Q: The target is a bacterial DUF4926 domain-containing protein, with this sequence: MAELAFKELEAVALRQDLPEFGLVAGDVGTVVFVHLDGQGYEVEFTDADGRTLAVQTLLPDQLAAVRGRQILHVRPLTTATS

The starting antibody Fv, numbered sequentially along each chain, is: VH: QVQLQESGPGLVKPSETLSLTCTVSGFSVKFYPLHWVRQAPGKGLEWLGVILFGGLTGYNTPFTSRLTISVDTSKNQFSLKLSSVTAADTAVYYCARQQPMAFDHWGQGTLVTVSS VL: EIVLTQSPDFQSVTPKEKVTITCRASQSVSKFFHWYQQKPDQSPKLLIKHISTLLSGIPSRFSGSGSGTDFTLTINSLEAEDAATYYCQQNDLLSSTFGQGTKLEIK

Predicted structure:
Amino acid sequence: MAELAFKELEAVALRQDLPEFGLVAGDVGTVVFVHLDGQGYEVEFTDADGRTLAVQTLLPDQLAAVRGRQILHVRPLTTATS
Amino acid sequence: QVQLQESGPGLVKPSETLSLTCTVSGFSVKFYPLHWVRQAPGKGLEWLGVILFGGLTGYNTPFTSRLTISVDTSKNQFSLKLSSVTAADTAVYYCARQQPMAFDHWGQGTLVTVSS
Amino acid sequence: EIVLTQSPDFQSVTPKEKVTITCRASQSVSKFFHWYQQKPDQSPKLLIKHISTLLSGIPSRFSGSGSGTDFTLTINSLEAEDAATYYCQQNDLLSSTFGQGTKLEIK
């Protein structure tokens, strides 16, 4: 059995934009469920107040580890209607 | 507005391949798992298969040798091919979108009749 | 393969009564368990996702509960428009199963 790429409750970053959810590559979410021994993940993305922006089913190659030599920063969200 | 619409021939001869296309609007096929479900007349819902972002598929066991699901991101469509059909494959066929882990939007369904 | 077995297959119900539909899984399933309503000549409609979460626009008389292998859909005070067939579903990454359906009719 292969070791999991990510574990439940681990922080992960998107490798690509999810524009339909207002998310971009580099945005950080939390693994909330591990499917089929790591073949897929449910990942929850929240704003700074803990409000859920999206829960997405993502494959391992859509995610990156949030570990080591990285600097985290804040990306403002805009909820304006045009 | 999220919409899905099945299209394809309504009549297919036995032993031939049933081929359907789901055309979507209001979302991109590349960001959602996409499913096919069918319902024989007077019967319940039968899950056929899924295609995930990146092309990974899962098929219901009885259909693994006959079923192919594919996606065309440039046309915002995904498709079903079911080979070697018989009268038992007569059904209404639905496409559906998954988000998250539930089928939140369904097509109207299209009846496919397998008959000589 | 996971089999979902619903009870009852059919029920004739008087308006305003409480209706309970059960769904039993052949093995334990995750929280990705859902209920759908299908009226004649219509597509299925998602009612309840993730065991107990009501979709927007679904009347509060509907509720879902359960865990593991035993799940329940409850309609607390049946309305005439609730006459339909109801399906339970479990969903996994690469597989899914529907129950055989429960048809509700109005007496």
């Amino acid at each position: 059995m292969a070791e999991l790429a990510f574990k439940e409750l681990e922080a992960v970053a998107l490798r690509q934009d999810l524009p339909e959810f207002g998310l971009v590559a580099g945005d950080v979410g939390t693994v909330v469920f591990v499917h089929l021994d790591g073949q897929g993940y449910e990942v929850e993305f929240t704003d700074a107040d803990g409000r859920t922006l999206a829960v997405q089913t993502l494959l391992p190659d859509q995610l990156a580890a949030v570990r080591g030599r990285q600097i985290l920063h804040v990306r403002p969200l805009t909820t304006a209607t045009s | 507005q999220v919409q899905l619409q099945e299209s394809g021939p309504g009549l297919v001869k036995p032993s031939e391949t049933l081929s359907l296309t789901c055309t979507v609007s209001g979302f991109s096929v590349k960001f959602y798992p996409l499913h096919w479900v069918r319902q024989a007349p007077g019967k319940g819902l039968e899950w056929l298969g899924v295609i995930l972002f990146g092309g990974l598929t899962g098929y219901n066991t009885p259909f693994t040798s006959r079923l192919t699901i594919s996606v065309d991101t440039s046309k915002n469509q995904f498709s079903l091919k079911l080979s070697s059909v018989t009268a038992a494959d007569t059904a209404v066929y639905y496409c559906a979108r998954q988000q998250p882990m539930a089928f939140d939007h369904w097509g109207q369904g299209t009846l496919v009749t397998v008959s000589s | 393969e996971i089999v979902l077995t619903q009870s009852p297959d059919f029920q004739s119900v008087t308006p305003k009564e409480k209706v309970t539909i059960t769904c039993r899984a052949s093995q334990s399933v995750s929280k990705f368990f859902h209920w759908y309503q299908q009226k004649p000549d219509q597509s299925p409609k998602l009612l309840i996702k993730h065991i107990s979460t009501l979709l927007s626009g679904i009347p509060s008389r509907f509720s879902g509960s359960g865990s593991g292998t035993d799940f329940t859909l409850t309609i607390n005070s049946l309305e005439a428009e609730d006459a339909a067939t109801y399906y339970c579903q479990q969903n996994d990454l690469l597989s899914s199963t529907f129950g055989q359906g429960t048809k509700l009719e109005i007496k």

A: All the structures and outcomes here are computed predictions, judged at the binding interface, and none is measured.

Q: What does light F32->L do?

A: It is predicted to bind far worse. In CDR-L1, the phenylalanine rests against target F33, H35 and E42. With leucine, no reliable binding arrangement emerges, which suggests that the broad, flat ring helps anchor this design.

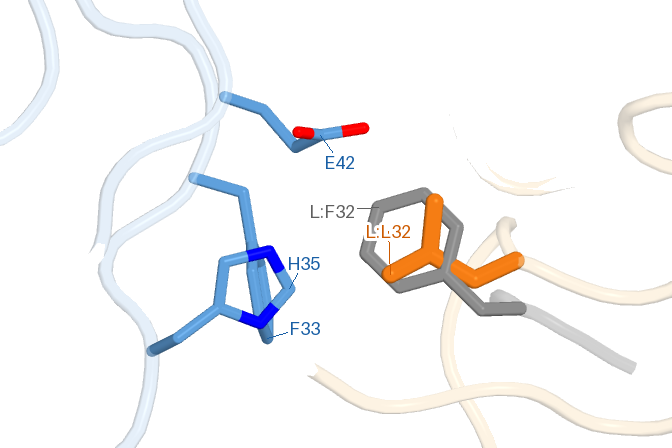
Light F32->L, with the old side chain in gray, the new one in orange, and target F33, H35 and E42 in blue. In every panel, a dashed line is a polar contact in that particular model; a bond that most other predictions lack is treated as absent in the text.

Q: How about heavy Y32->N/light L94->H?

A: Predicted binding is about unchanged, so the start remains the running best. Heavy Y32 hydrogen-bonds to target E20 and lies against target F21, whereas asparagine only grazes target Q56. Light 94 switches from target L36 to F33. The antibody sits differently, which may offset the lost contacts.

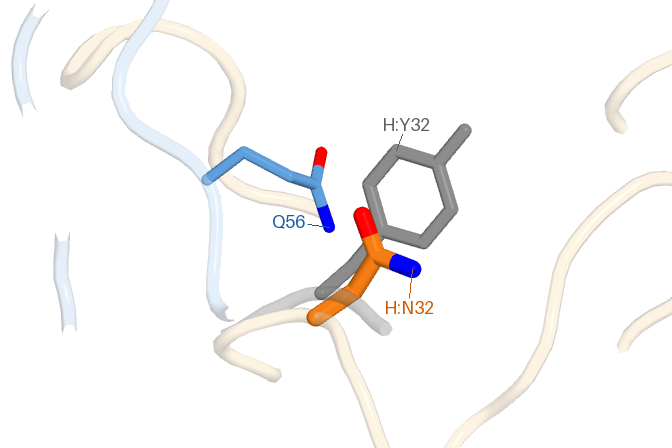
Heavy Y32->N near target Q56, with the old binder laid onto the new pose.

Q: And light L93->Q?

A: This mutant is expected to be a much weaker binder. The CDR-L3 leucine nestles against target H35, L36, Q39 and G40, and glutamine leaves the placement uncertain. A polar amide probably suits that patch less than a hydrophobic side chain does.

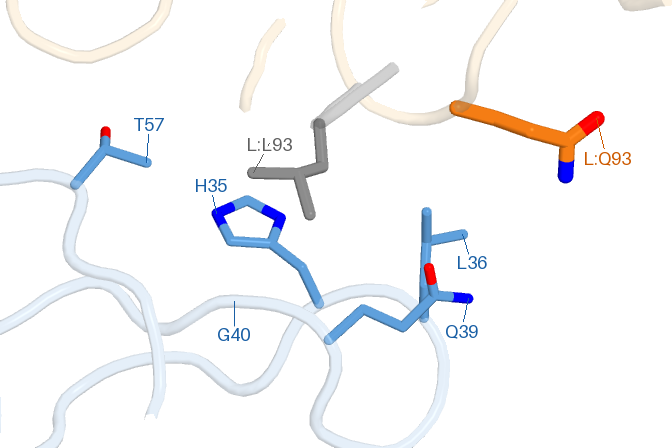
Light L93->Q, overlaid on the earlier pose, with target H35, L36, Q39 and G40.

Q: What happens with light S30->R/D92->Y?

A: It is far inferior by the score, with no dependable pose. Before the change, light S30 touches target F33 and light D92 brushes target H35 and L36. Both replacements add bulk and alter charge, so either could be responsible.

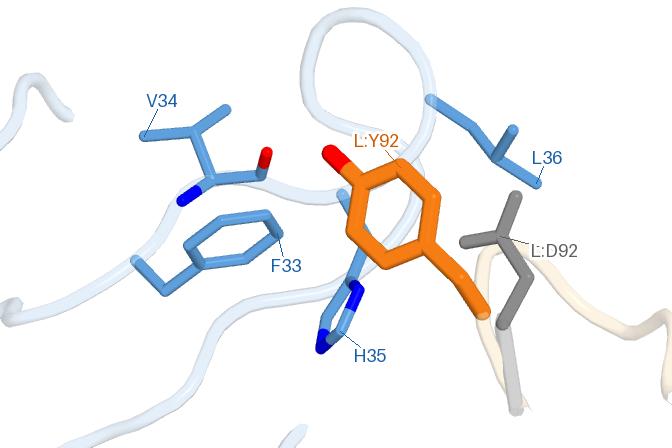
Light D92->Y, overlaid on the earlier pose, with target F33, V34, H35 and L36.

Q: What about heavy F31->Y?

A: It is predicted to bind better and becomes the running best. Either ring at this CDR-H1 position lies along target loop residues L18, P19 and E20. The hydroxyl may suit the loop's polar surroundings, but the unchanged contacts don't explain the gain.

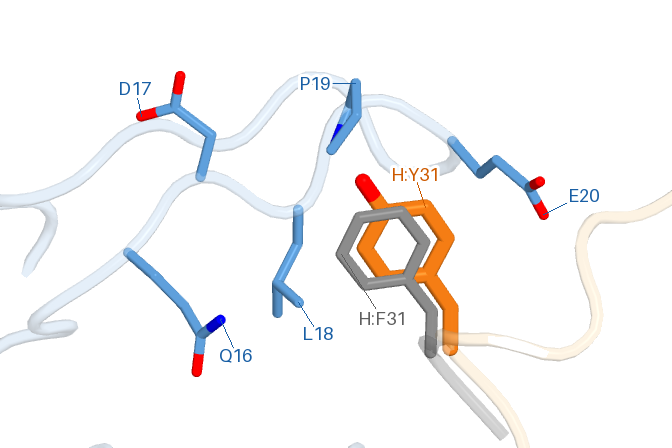
Heavy F31->Y beside target Q16 through E20.

Q: How does light F32->I fare?

A: It is expected to reduce affinity sharply. The ring that meets target F33, H35 and E42 is gone, and the complex has no convincing arrangement. As with leucine, hydrophobicity alone seems insufficient in this background.

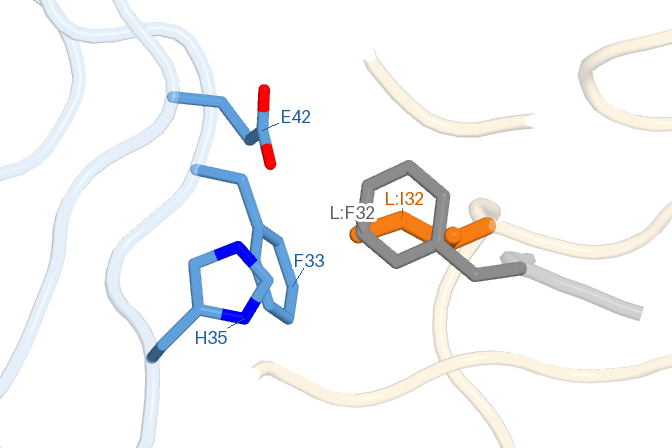
Light F32->I with target F33, H35 and E42.

Q: And heavy F27->N/Y32->I?

A: This pair is predicted to bind worse. Heavy 27 only skims target E20 either way, while isoleucine at heavy 32 loses the hydrogen bond to target E20 and the contact with F21. That loss is the likelier cause, though the mutations aren't separated.

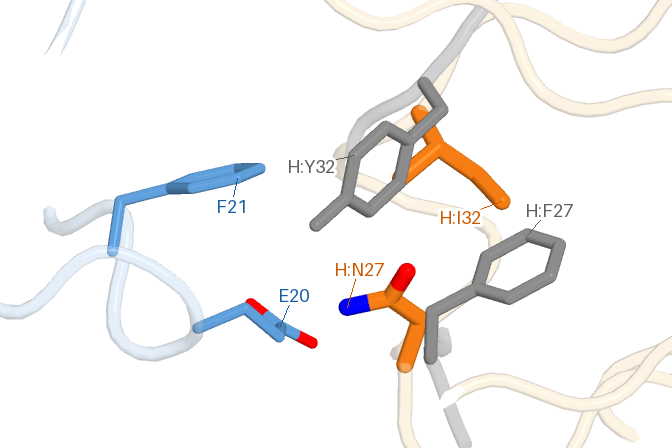
Heavy F27->N/Y32->I with target E20 and F21.

Q: What does light S30->Y change?

A: The mutant is inferior by the score. Tyrosine touches target F33 just as serine does, and light D92 gains a hydrogen bond to target H35. These contacts don't account for the decline.

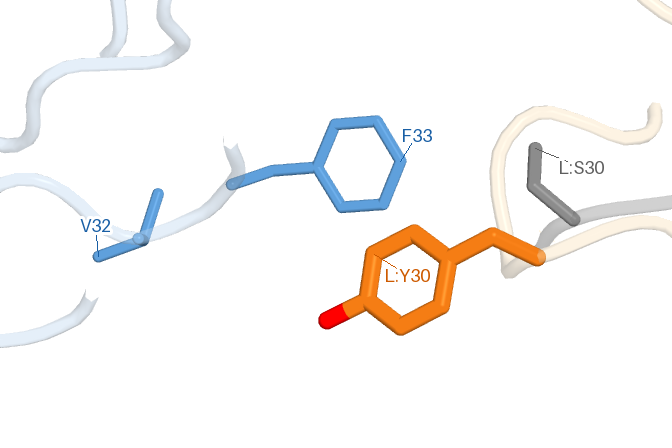
Light S30->Y near target V32 and F33.

Q: How about heavy L56->K/Q99->D?

A: It is expected to be a weaker binder. Heavy 56, in CDR-H2, trades hydrophobic contact with target L59 for a hydrogen bond to target Q39. In CDR-H3, heavy 99 loses hydrogen bonds to target Q56 and the V55 backbone, the shorter aspartate scarcely reaching Q56. The heavy P100 backbone gains a bond to target T57, but the gains apparently don't cover the losses.

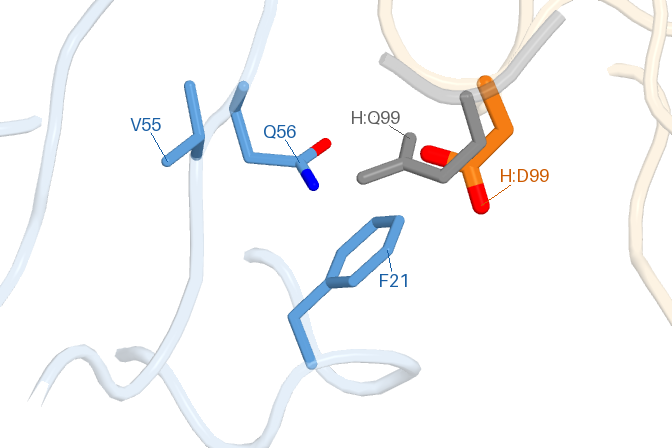
Heavy Q99->D with target F21, V55 and Q56.

Q: What follows from heavy Y31->R?

A: It is predicted to bind much worse. The tyrosine covers target L18, P19 and E20, and arginine yields no trustworthy placement. Although arginine could in principle pair with the glutamate, this loop seems to prefer an aromatic face.

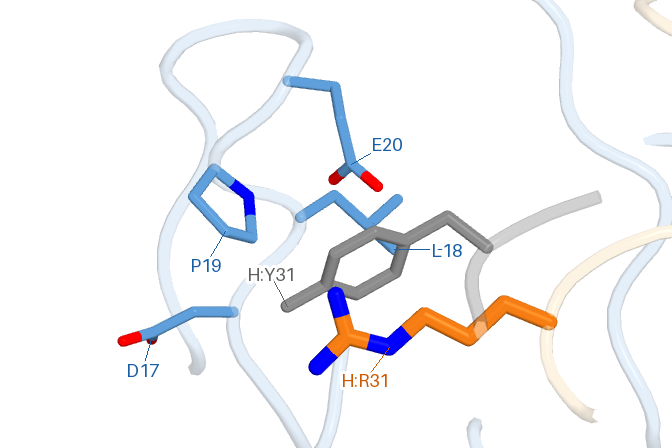
Heavy Y31->R beside target D17, L18, P19 and E20.

Q: And light N91->M?

A: It is expected to enhance affinity, and joins heavy Y31 in the running best. Neither residue at this CDR-L3 position makes lasting contact with the target. Methionine might support the neighbouring loops, but that is conjecture.

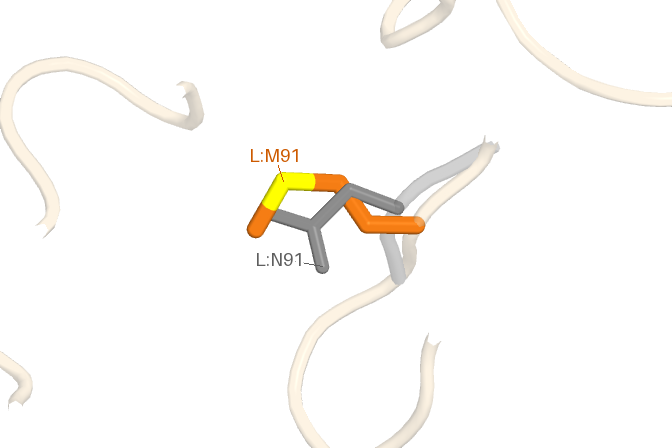
Light N91->M, with no target residue close enough to draw.

Q: What about light L54->S?

A: It is about equal by the score and isn't carried forward. Neither leucine nor serine steadily engages the target from this CDR-L2 position, which fits the lack of effect.

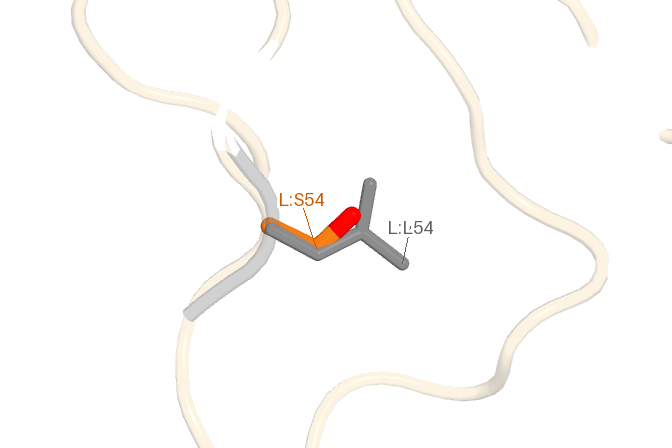
Light L54->S, with no target residue within drawing range.

Q: What happens with heavy Q99->Y/light F32->L?

A: It is superior by the score, and both mutations enter the running best. Heavy Y99 keeps the contact with target F21 and the hydrogen bond to the V55 backbone, but drops the bond to Q56. Light L32 holds target F33 while giving up H35 and E42.

Elsewhere, the heavy Y31 backbone now bonds to target Q56, heavy Y32 presses against target E20, and heavy P33 meets target T57. Heavy M101 leaves target H35, and light L94 leaves target L36. This shift toward CDR-H1 may explain why light L32 is tolerated here despite its earlier cost.

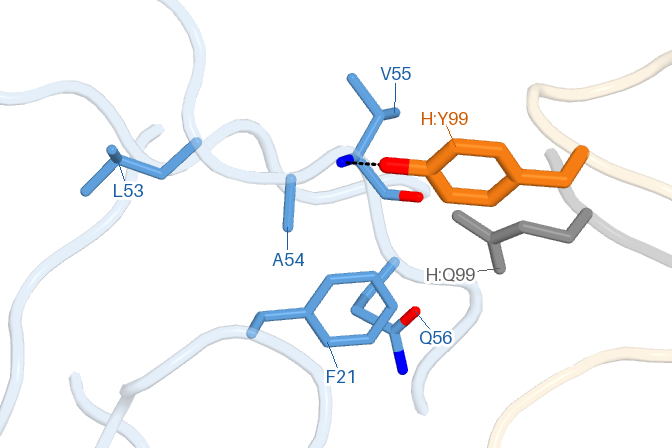
Heavy Q99->Y with target F21 and L53 through Q56.

Q: What does heavy Y99->Q do on its own?

A: It is predicted to bind worse, so tyrosine stays. Glutamine still bonds to the target V55 backbone but loses target F21. Heavy M101 picks up target F33, while light L93 loses a backbone hydrogen bond to target H35. This isolates a benefit of tyrosine in this background, plausibly from its ring meeting target F21.

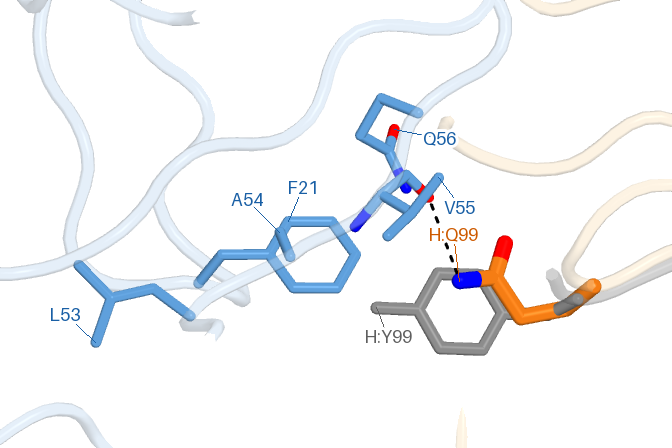
Heavy Y99->Q with target F21 and L53 through Q56.

Q: And heavy Y31->F/L56->R?

A: The pair is expected to reduce affinity greatly, and gives no reliable pose. Beforehand, heavy Y31 lines target L18, P19 and E20, and heavy L56 touches target L59. Phenylalanine is already the less favored ring, and arginine puts charge at a hydrophobic contact, so both may contribute.

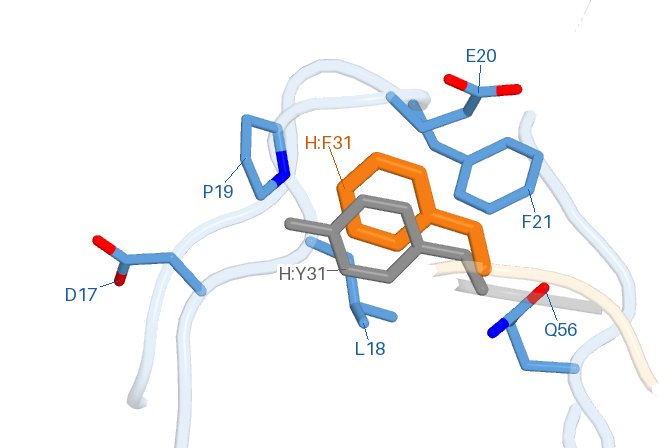
Heavy Y31->F, overlaid on the earlier pose, with target D17 through F21 and Q56.

Q: How does heavy Y32->S fare?

A: It is expected to be a far weaker binder, with its placement unresolved. Serine is probably too short to reproduce tyrosine's hydrogen bond to target E20 and its contact with target F21.

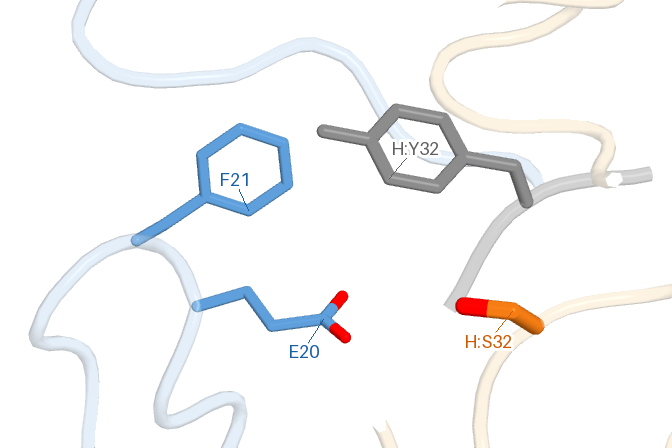
Heavy Y32->S with target E20 and F21.

Q: Which design ranks highest overall?

A: The one carrying heavy F31->Y/Q99->Y and light F32->L/N91->M. It is predicted to bind far better than the start, with a confidently modelled interface. Its sequence is: VH: QVQLQESGPGLVKPSETLSLTCTVSGFSVKYYPLHWVRQAPGKGLEWLGVILFGGLTGYNTPFTSRLTISVDTSKNQFSLKLSSVTAADTAVYYCARQYPMAFDHWGQGTLVTVSS VL: EIVLTQSPDFQSVTPKEKVTITCRASQSVSKLFHWYQQKPDQSPKLLIKHISTLLSGIPSRFSGSGSGTDFTLTINSLEAEDAATYYCQQMDLLSSTFGQGTKLEIK

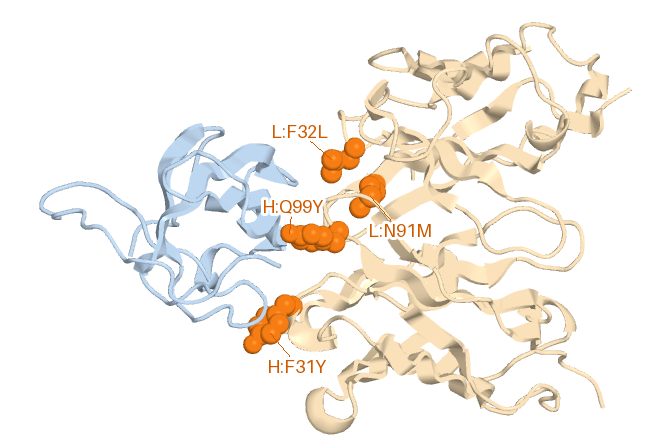
The final complex, with the target in pale blue, the binder in pale orange, and side chains that differ from the start as orange spheres.

Q: What does this target want from a binder?

A: The predictions favor tyrosines around the target loop from L18 to F21. Heavy Y31 lies along it, heavy Y32 bonds to target E20, and heavy Y99 links target F21 with the V55 backbone. They also favor leucine at light 93 against target H35 and L36, methionine at light 91 despite its lack of steady contact and, less certainly, leucine at heavy 56 against target L59.

Beside target F33, serine is preferred to tyrosine at light 30, and light 32 appears to need its ring unless other changes compensate, as in the design with heavy Y99. The changes to avoid are arginine at heavy 31, glutamine at light 93 and smaller residues at heavy 32, where asparagine breaks even only in a double mutant with a different pose. New charges at heavy 56 and 99 also look unfavorable, though that evidence comes only from paired mutations.